Researcher: How does a nanobody grip a surface where flexible, oily methionines lie among polar and charged side chains? That is the problem at this site on a bacterial PhnB-like domain-containing protein.

The target is: MQLVAYLLFDGNAEEAFDFYARCLGGKVTRLSRFGEAPPEMPMPPEMRDKVMHIRLEVGDAVLMASDAMSSMGPYEPIKSCSVAIQLDAPAEAERIFHALAEGGTVQMPIGETFWSARFGMLVDRYGVPWMVNCPPAQ

The starting nanobody is: EVQLVESGGGLVQPGGSLTLSCAASGFTFFNAWMAWYRQAPGKKRELVAGVFLAPMTQYMDSVKGRFTISRDNAKNSVYLQMNSLRAEDTAVYYCAALPMEDVKPLYWGQGTLVTVSS

Modelled complex:
Amino acid sequence: MQLVAYLLFDGNAEEAFDFYARCLGGKVTRLSRFGEAPPEMPMPPEMRDKVMHIRLEVGDAVLMASDAMSSMGPYEPIKSCSVAIQLDAPAEAERIFHALAEGGTVQMPIGETFWSARFGMLVDRYGVPWMVNCPPAQ
Amino acid sequence: EVQLVESGGGLVQPGGSLTLSCAASGFTFFNAWMAWYRQAPGKKRELVAGVFLAPMTQYMDSVKGRFTISRDNAKNSVYLQMNSLRAEDTAVYYCAALPMEDVKPLYWGQGTLVTVSS
């Protein structure tokens, strides 16, 4: 059994996942577009090049997403949820945090806490909330 | 393997209500696009309603405000609540599924007949 976050984006899932691949040192391993769907599925022309399914792999970790279909109502931003990144290298935690935060909003600057060698919180330029945590050595 | 089993069809008077159910198996349900189509005699099959990762729903114009699609991921089931039924809603209703992780043809149920008549 694996737990995987499945995110919805407002038309920019491909751009977001390419960005995450660069920030995290991962790889987009699957990408399908709504234009590849069977002809029986209704498809507004503006959705043809949008992401039906995208998969990012970072080592053994996986993140998945789709673009929200415009025909299914207004897009709702991600609320009261974060993607947490856990790793054991403080310098890498700082690098990843600052890379993801570019163009976004820092909610808690990455730094040492009483429970963590490095912890930080941000919302990225695509509206995805992240936590980066490097626990203490031991 | 993939199975879609519809139920709940029948004869109903104009202005009445029915609930259609579709039990699904053989694929990852929670992120599949699920839909109801219908086909009246002599007409092409048409989309009635679709749902992807609730609450993302879509409806054909003539059923908006009368029909509600919903899904229960715990029971691997999709439903169509049909209210204020009209004679033109008479059709065979089909459950359809598209598992979004693979781009494959739509899967179809066998259909359930809905007849709206006095």
């Amino acid at each position: 059994m694996q737990l995987v976050a499945y995110l919805l984006f407002d038309g920019n899932a491909e751009e977001a996942f390419d960005f995450y691949a660069r920030c995290l040192g991962g790889k987009v391993t699957r990408l399908s577009r709504f234009g590849e769907a069977p002809p029986e599925m209704p498809m507004p022309p503006e959705m043809r090049d949008k992401v039906m399914h995208i998969r990012l792999e970072v080592g053994d970790a996986v993140l998945m997403a789709s673009d929200a279909m415009s025909s299914m109502g207004p897009y709702e931003p991600i609320k009261s949820c974060s993607v947490a990144i856990q790793l054991d290298a403080p310098a890498e935690a700082e690098r990843i945090f600052h890379a993801l935060a570019e163009g976004g909003t820092v909610q808690m600057p990455i730094g040492e806490t009483f429970w963590s060698a490095r912890f930080g919180m941000l919302v990225d330029r695509y509206g995805v909330p992240w936590m980066v945590n490097c626990p203490p050595a031991q | 393997e993939v199975q879609l089993v519809e139920s709940g069809g029948g004869l109903v008077q104009p202005g009445g209500s029915l609930t259609l159910s579709c039990a699904a198996s053989g694929f990852t349900f929670f992120n599949a696009w699920m839909a109801w189509y219908r086909q009246a005699p002599g007409k092409k099959r048409e989309l009635v309603a679709g749902v992807f990762l609730a609450p993302m729903t879509q409806y054909m114009d003539s059923v908006k405000g009368r029909f509600t699609i919903s899904r229960d991921n715990a029971k691997n089931s999709v439903y169509l609540q049909m209210n204020s039924l009209r004679a033109e809603d008479t059709a065979v209703y089909y459950c359809a599924a598209l598992p979004m992780e693979d781009v494959k043809p739509l899967y179809w149920g066998q259909g359930t007949l809905v007849t709206v008549s006095s």

Modeller: The structures and binding effects are all computed estimates that experiments would have to confirm. Numbering is sequential along each chain, without an antibody scheme. Each variant is compared with the parent sequence, the best design so far.

Researcher: How does the variant with Leu98 to Phe and Glu101 to Arg, in the binder's CDR3, stack up against the start?

Modeller: The start has no reliable bound position, so neither residue has known partners. The variant is predicted to fall behind and is dropped. It cannot be placed either, leaving the loss unexplained.

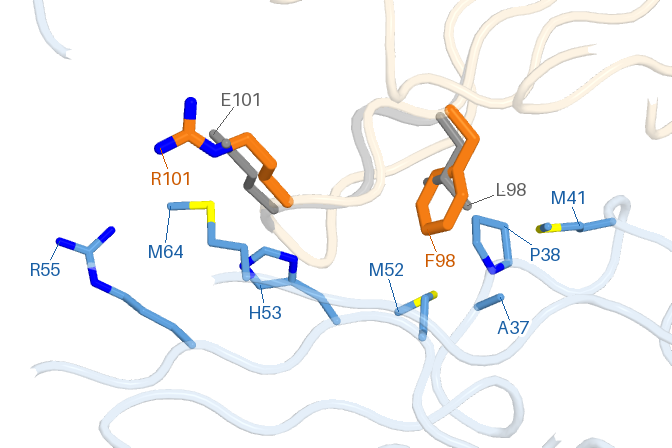
Leu98 to Phe and Glu101 to Arg, with old side chains gray, new ones orange, and target residues including Met41, Met52 and Arg55 blue. Here and below, any dashes link polar atoms that lie close in one sampled model; the text follows the consensus of the predictions, so the two can differ.

Researcher: Could Asn31 to Tyr in CDR1, with Pro55 to Met in CDR2, give a tighter hold?

Modeller: No, the predicted hold stays similar. There are still no dependable contacts, and neither mutation is kept.

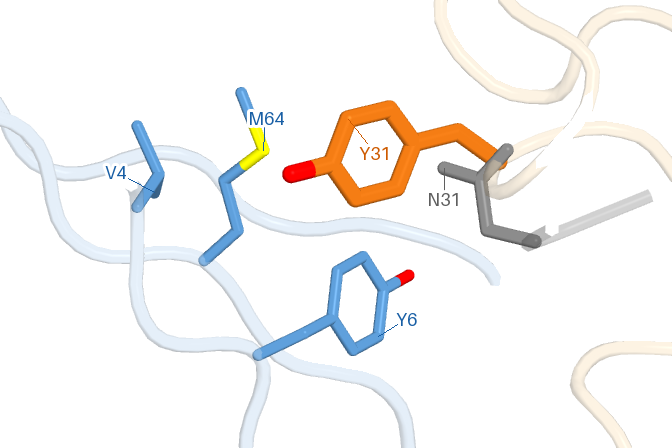
Asn31 to Tyr, with target Val4, Tyr6 and Met64.

Researcher: Which direction does binding move with Gln58 to Leu in CDR2?

Modeller: Predicted binding stays flat, and the placement remains uncertain. Gln58 stays.

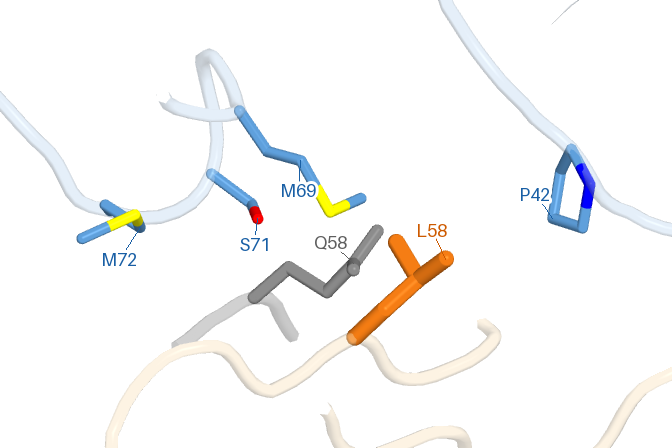
Gln58 to Leu, with target Pro42, Met69 and Met72.

Researcher: How does Asn31 to Leu compare with the parent sequence?

Modeller: It comes out ahead in the predictions and is carried forward. The binder now has a defined position, with Leu31 against target Tyr6. A nonpolar side chain probably suits that aromatic ring better than an amide, though the earlier tyrosine variant suggests that bulk alone is insufficient.

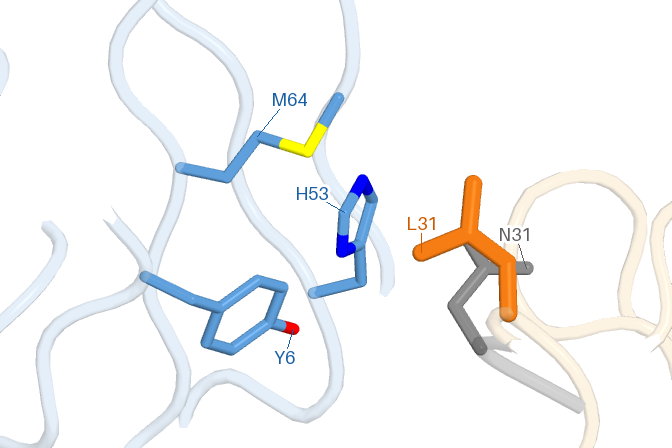
Asn31 to Leu in superimposed binders, with target Tyr6, His53 and Met64.

Researcher: Could Leu31 to His, with Leu53 to Tyr in CDR2, tighten the grip?

Modeller: Both leucines rest on target Tyr6. The modelled grip is looser, so both stay. The variant has no clear placement, perhaps because rigid, more polar rings fit poorly there, but either mutation could be responsible.

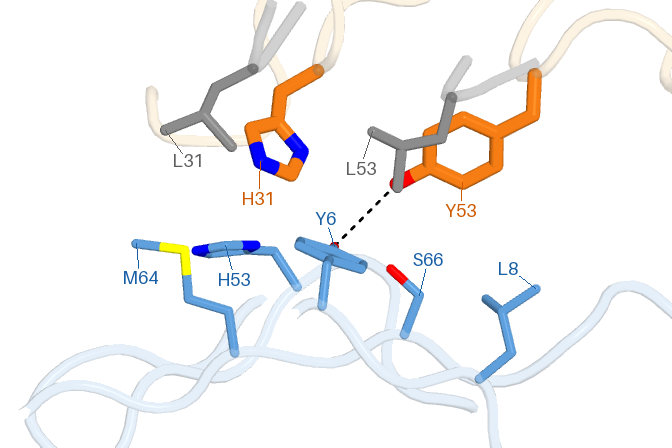
Leu31 to His and Leu53 to Tyr, with target Tyr6, Leu8 and Met64.

Researcher: Which way does binding go with Met56 to Gln in CDR2 and Met100 to Leu in CDR3?

Modeller: Met56 lies against target Leu8, Met69 and Met72. Met100 touches target Met52, and its backbone hydrogen-bonds to target Ser32. Predicted binding goes upward, and both mutations are kept.

Gln56 still meets target Leu8 and Met72, and now hydrogen-bonds to the target's Met69 backbone. Leu100 retains the old contacts and adds target His53. Binder Leu31 also reaches target Met64, while binder Phe52 and Leu98 reach target Met52. The added bond and closer packing may both contribute.

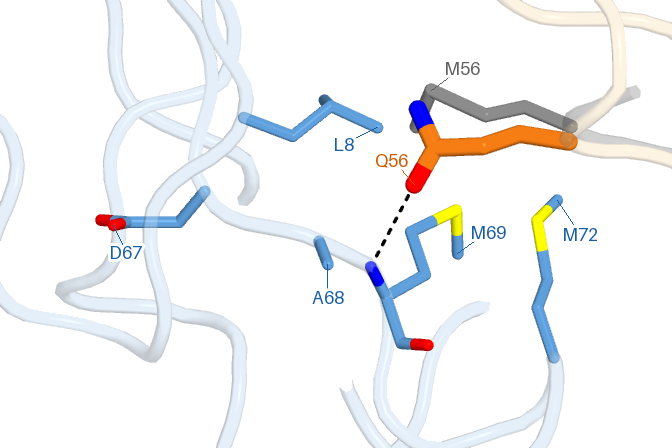
Met56 to Gln, with target Leu8, Met69 and Met72.

Researcher: Where does the CDR2 variant with Leu53 to Asn and Ala54 to Thr stand against the parent sequence?

Modeller: Leu53 touches target Tyr6, while Ala54 has no consistent partner. The variant is computed to be ahead and becomes the parent sequence. Asn53 both touches and hydrogen-bonds to target Tyr6, and Thr54 settles against target Tyr6 and Leu8. Binder Phe52 and Gln56 add packing with target Met69, though Val103 leaves target Glu36. Tyrosine offers a hydroxyl as well as a ring, and this pair plausibly suits both.

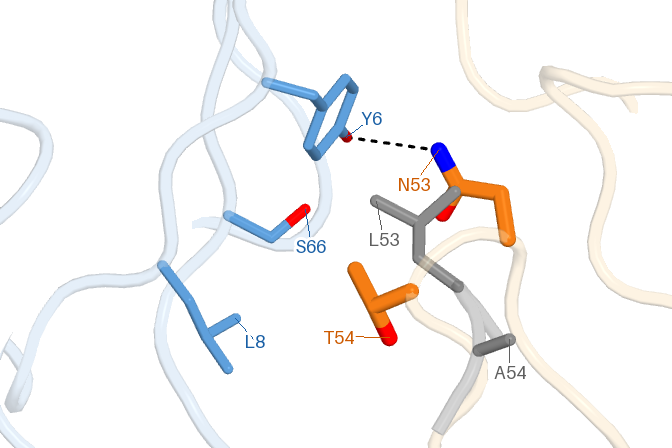
Leu53 to Asn and Ala54 to Thr, with target Tyr6, Leu8 and Ser66.

Researcher: Could Gln56 to Arg strengthen the hold?

Modeller: Gln56 nestles among target Ala68, Met69 and Met72, bonding to the Met69 backbone. The predicted hold is looser, so Gln56 stays. Arginine engages only target Met72, through packing and a backbone hydrogen bond. Despite some gains elsewhere, binder Phe52 loses target Met52. The longer side chain probably overshoots the niche that glutamine fills.

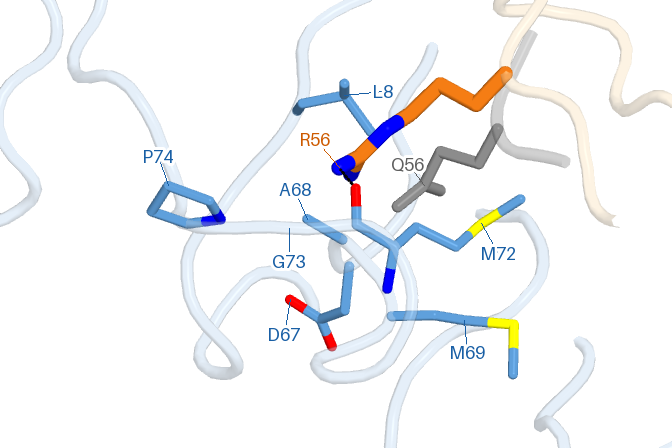
Gln56 to Arg, with target Ala68, Met69 and Met72.

Researcher: Where does binding move with Phe30 to Ser and Ala32 to Ser in CDR1, Asn53 to Leu in CDR2, and Lys104 to Arg in CDR3?

Modeller: Phe30 and Ala32 have no regular partners, Asn53 bonds to target Tyr6, and Lys104 grazes target Pro38. Predicted binding falls sharply, and the variant is discarded. The serines and arginine add no contacts. Leu53 touches target Tyr6 without the hydrogen bond, Thr54 slips off that ring, and target Met69 loses its contact with binder Phe52 and its bond to Gln56. These losses suggest position 53 as the cause, without isolating it.

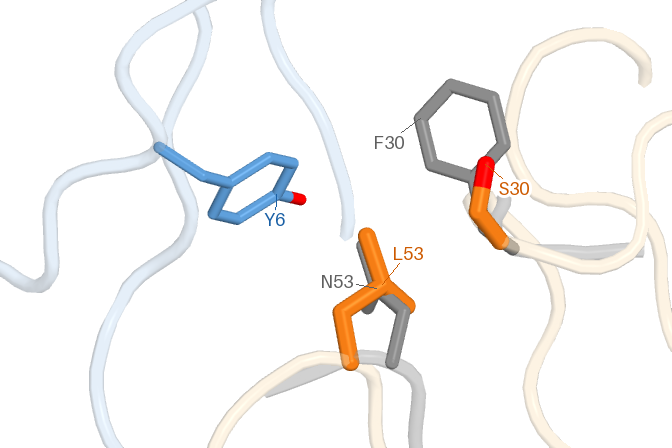
Asn53 to Leu and Phe30 to Ser, with target Tyr6.

Researcher: How does Leu31 to Met fare when combined with Leu98 to Asp, Leu100 to Gly and Leu106 to Gln in CDR3?

Modeller: Leu31 meets target Met64, and the CDR3 leucines together cover target Pro38, Met52 and His53. The variant is predicted to lag far behind and is dropped. No reliable placement remains, probably because a charge, a missing side chain and an amide strip away much of CDR3's nonpolar surface.

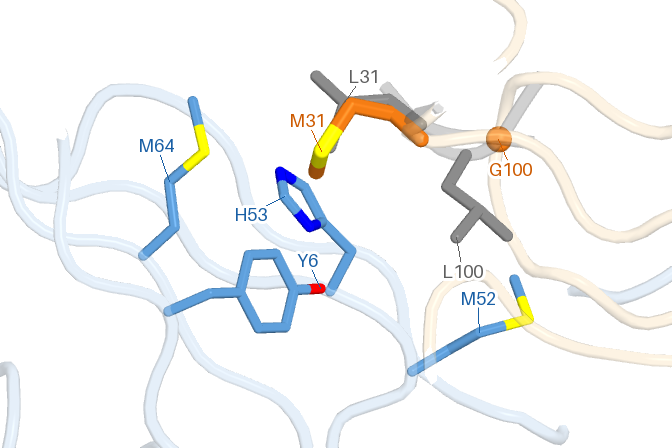
Leu100 to Gly and Leu31 to Met in superimposed binders, with target Met52, His53 and Met64.

Researcher: Could Pro105 to Lys in CDR3 give a firmer hold?

Modeller: Pro105 only brushes target Pro38. The expected hold is similar, and the parent sequence stands. Lysine makes the same glancing contact, suggesting a tolerant edge position. Binder Val103 picks up target Ser32 without evident benefit.

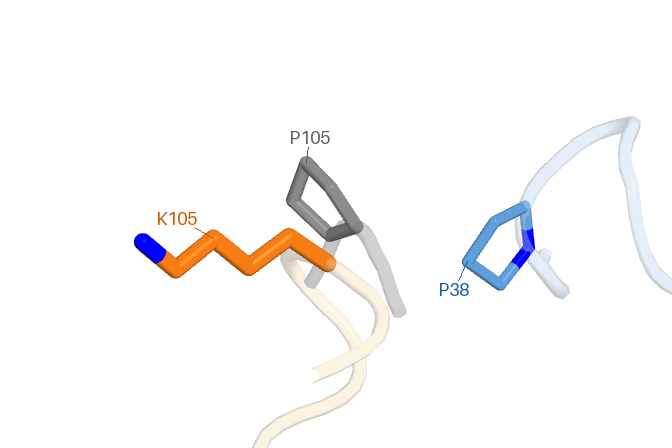
Pro105 to Lys, with target Pro38.

Researcher: Which direction does binding take with Leu98 to Pro and Glu101 to Arg?

Modeller: Leu98 touches target Pro38 and Met52. Glu101 lies against target Arg30 and His53, hydrogen-bonds to that histidine and forms a salt bridge with target Arg55. Computed binding drops steeply, so neither mutation is kept. The complex is no longer well defined. Arginine may be repelled by the target's arginines, and proline may distort the loop.

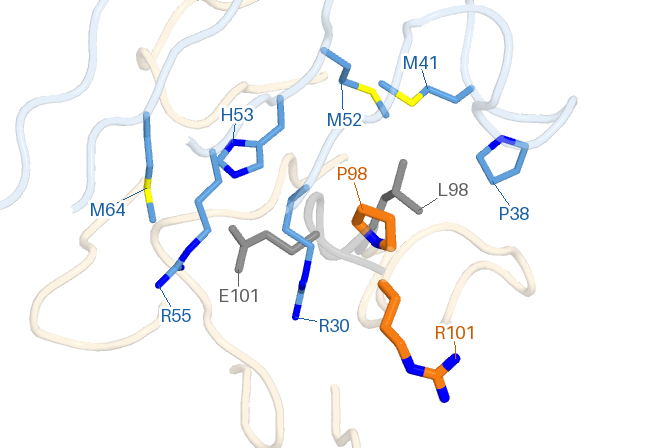
Glu101 to Arg and Leu98 to Pro in superimposed binders, with target Arg30, Met52 and Arg55.

Researcher: How does Leu31 to Asp, with Phe52 to Tyr in CDR2, measure up?

Modeller: Leu31 contacts target Met64, and binder Phe52 sits among target Phe34, Met41, Met52 and Met69. The variant is far behind in predicted binding and is set aside. It cannot be placed reliably. Both mutations bring polar groups to oily surroundings, where shedding water is probably costly.

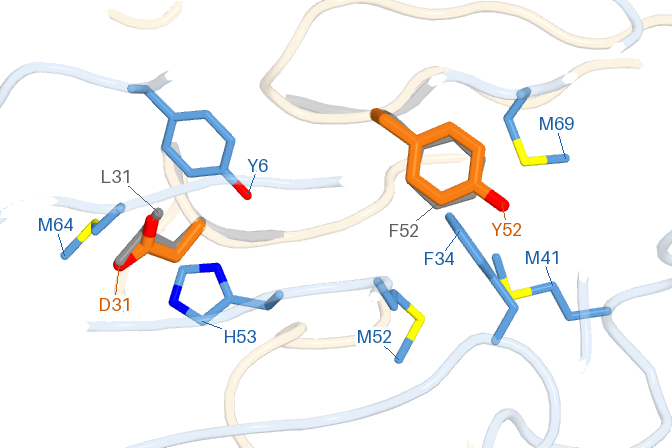
Phe52 to Tyr and Leu31 to Asp, with target Phe34, Met41, Met64 and Met69.

Researcher: Could Phe30 to Ser, Leu98 to Ile, Lys104 to Arg and Pro105 to Lys tighten the hold together?

Modeller: Phe30 has no lasting contact, Leu98 touches target Pro38 and Met52, and the other two skim that proline. Yes, the predicted hold is tighter, and all four are kept.

Ile98 now meets target Met41 and Arg104 lies against target Glu36, while Ser30 and Lys105 remain peripheral. Binder Phe52 and Gln58 gain target Met72, and Val103 gains target Ser32. Some packing on target Met52 and Met69 goes, as does Leu100's backbone bond. Isoleucine's shape and arginine's charge beside a glutamate may help, but neither is isolated. Ser30 and Arg104 now look less likely to explain the earlier sharp fall.

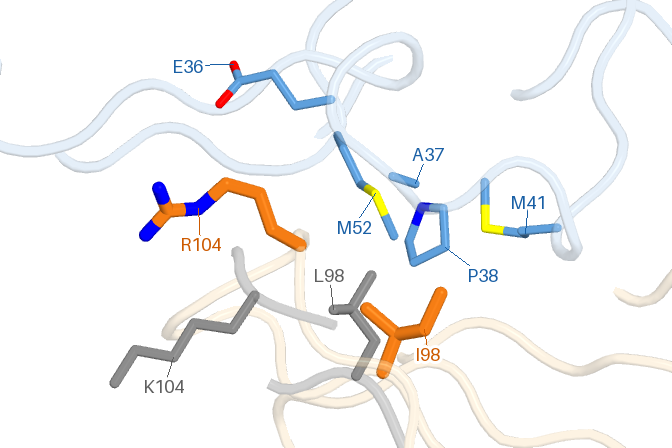
Leu98 to Ile and Lys104 to Arg, with target Glu36, Pro38 and Met41.

Researcher: Which way does binding shift with Phe52 to Tyr and, in CDR3, Val103 to Ala?

Modeller: Binder Phe52 touches target Phe34, Met69 and Met72, and Val103 touches target Ser32, Glu36 and Met52. Modelled binding shifts far downward, and the variant is dropped. Tyr52 retains target Met69 and gains Met41 but loses Phe34 and Met72, while Ala103 scarcely reaches its neighbours. Binder Glu101 regains its salt bridge, which is evidently not enough. The added hydroxyl, the smaller side chain or both probably spoil the packing.

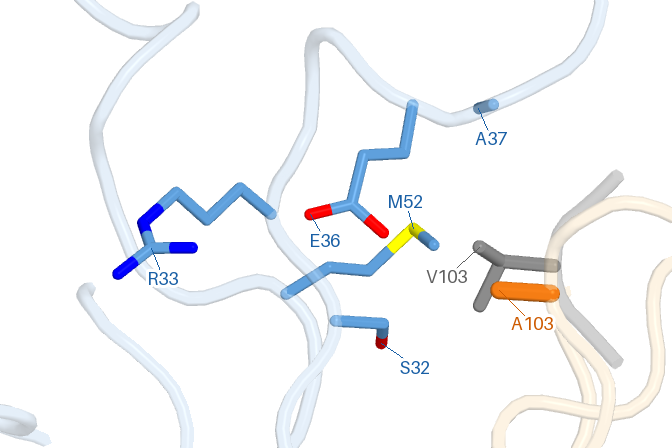
Val103 to Ala, with target Ser32, Glu36 and Met52.

Researcher: Which design is best overall?

Modeller: The one carrying Ser30, Leu31, Asn53, Thr54, Gln56, Ile98, Leu100, Arg104 and Lys105. It is predicted to bind far better than the start, with a confidently modelled interface.

Its sequence is: EVQLVESGGGLVQPGGSLTLSCAASGFTFSLAWMAWYRQAPGKKRELVAGVFNTPQTQYMDSVKGRFTISRDNAKNSVYLQMNSLRAEDTAVYYCAAIPLEDVRKLYWGQGTLVTVSS

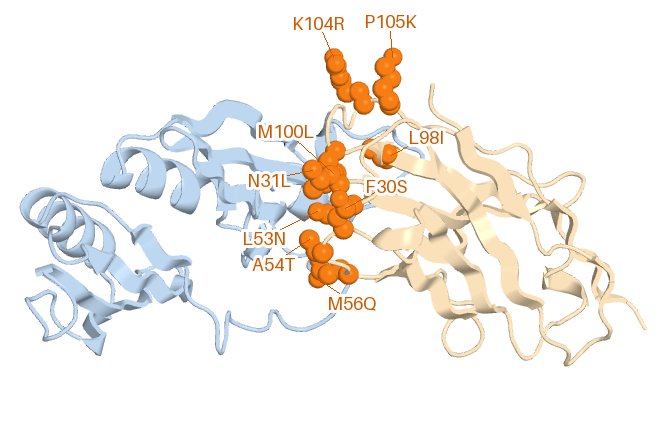
The whole final complex, with the target pale blue, the binder pale orange and side chains that differ from the start as orange spheres.

Researcher: What does this target want from a binder?

Modeller: The predictions favor nonpolar side chains over the target's methionines: binder Leu31, Phe52, Ile98, Leu100 and Val103. Binder Trp33, Tyr37, Leu47 and Leu106 extend the cover along the target loop from Pro38 to Pro42. They also favor neutral polar groups where hydrogen bonds are available, with Asn53 bonding to target Tyr6, Thr54 packing alongside, and Gln56 bonding to the target's Met69 backbone.

They disfavor arginine at binder position 56. With less certainty, because the mutations come in groups, they also argue against histidine or aspartate at 31, tyrosine at 52, arginine at 101, and making CDR3's nonpolar contact residues smaller or polar.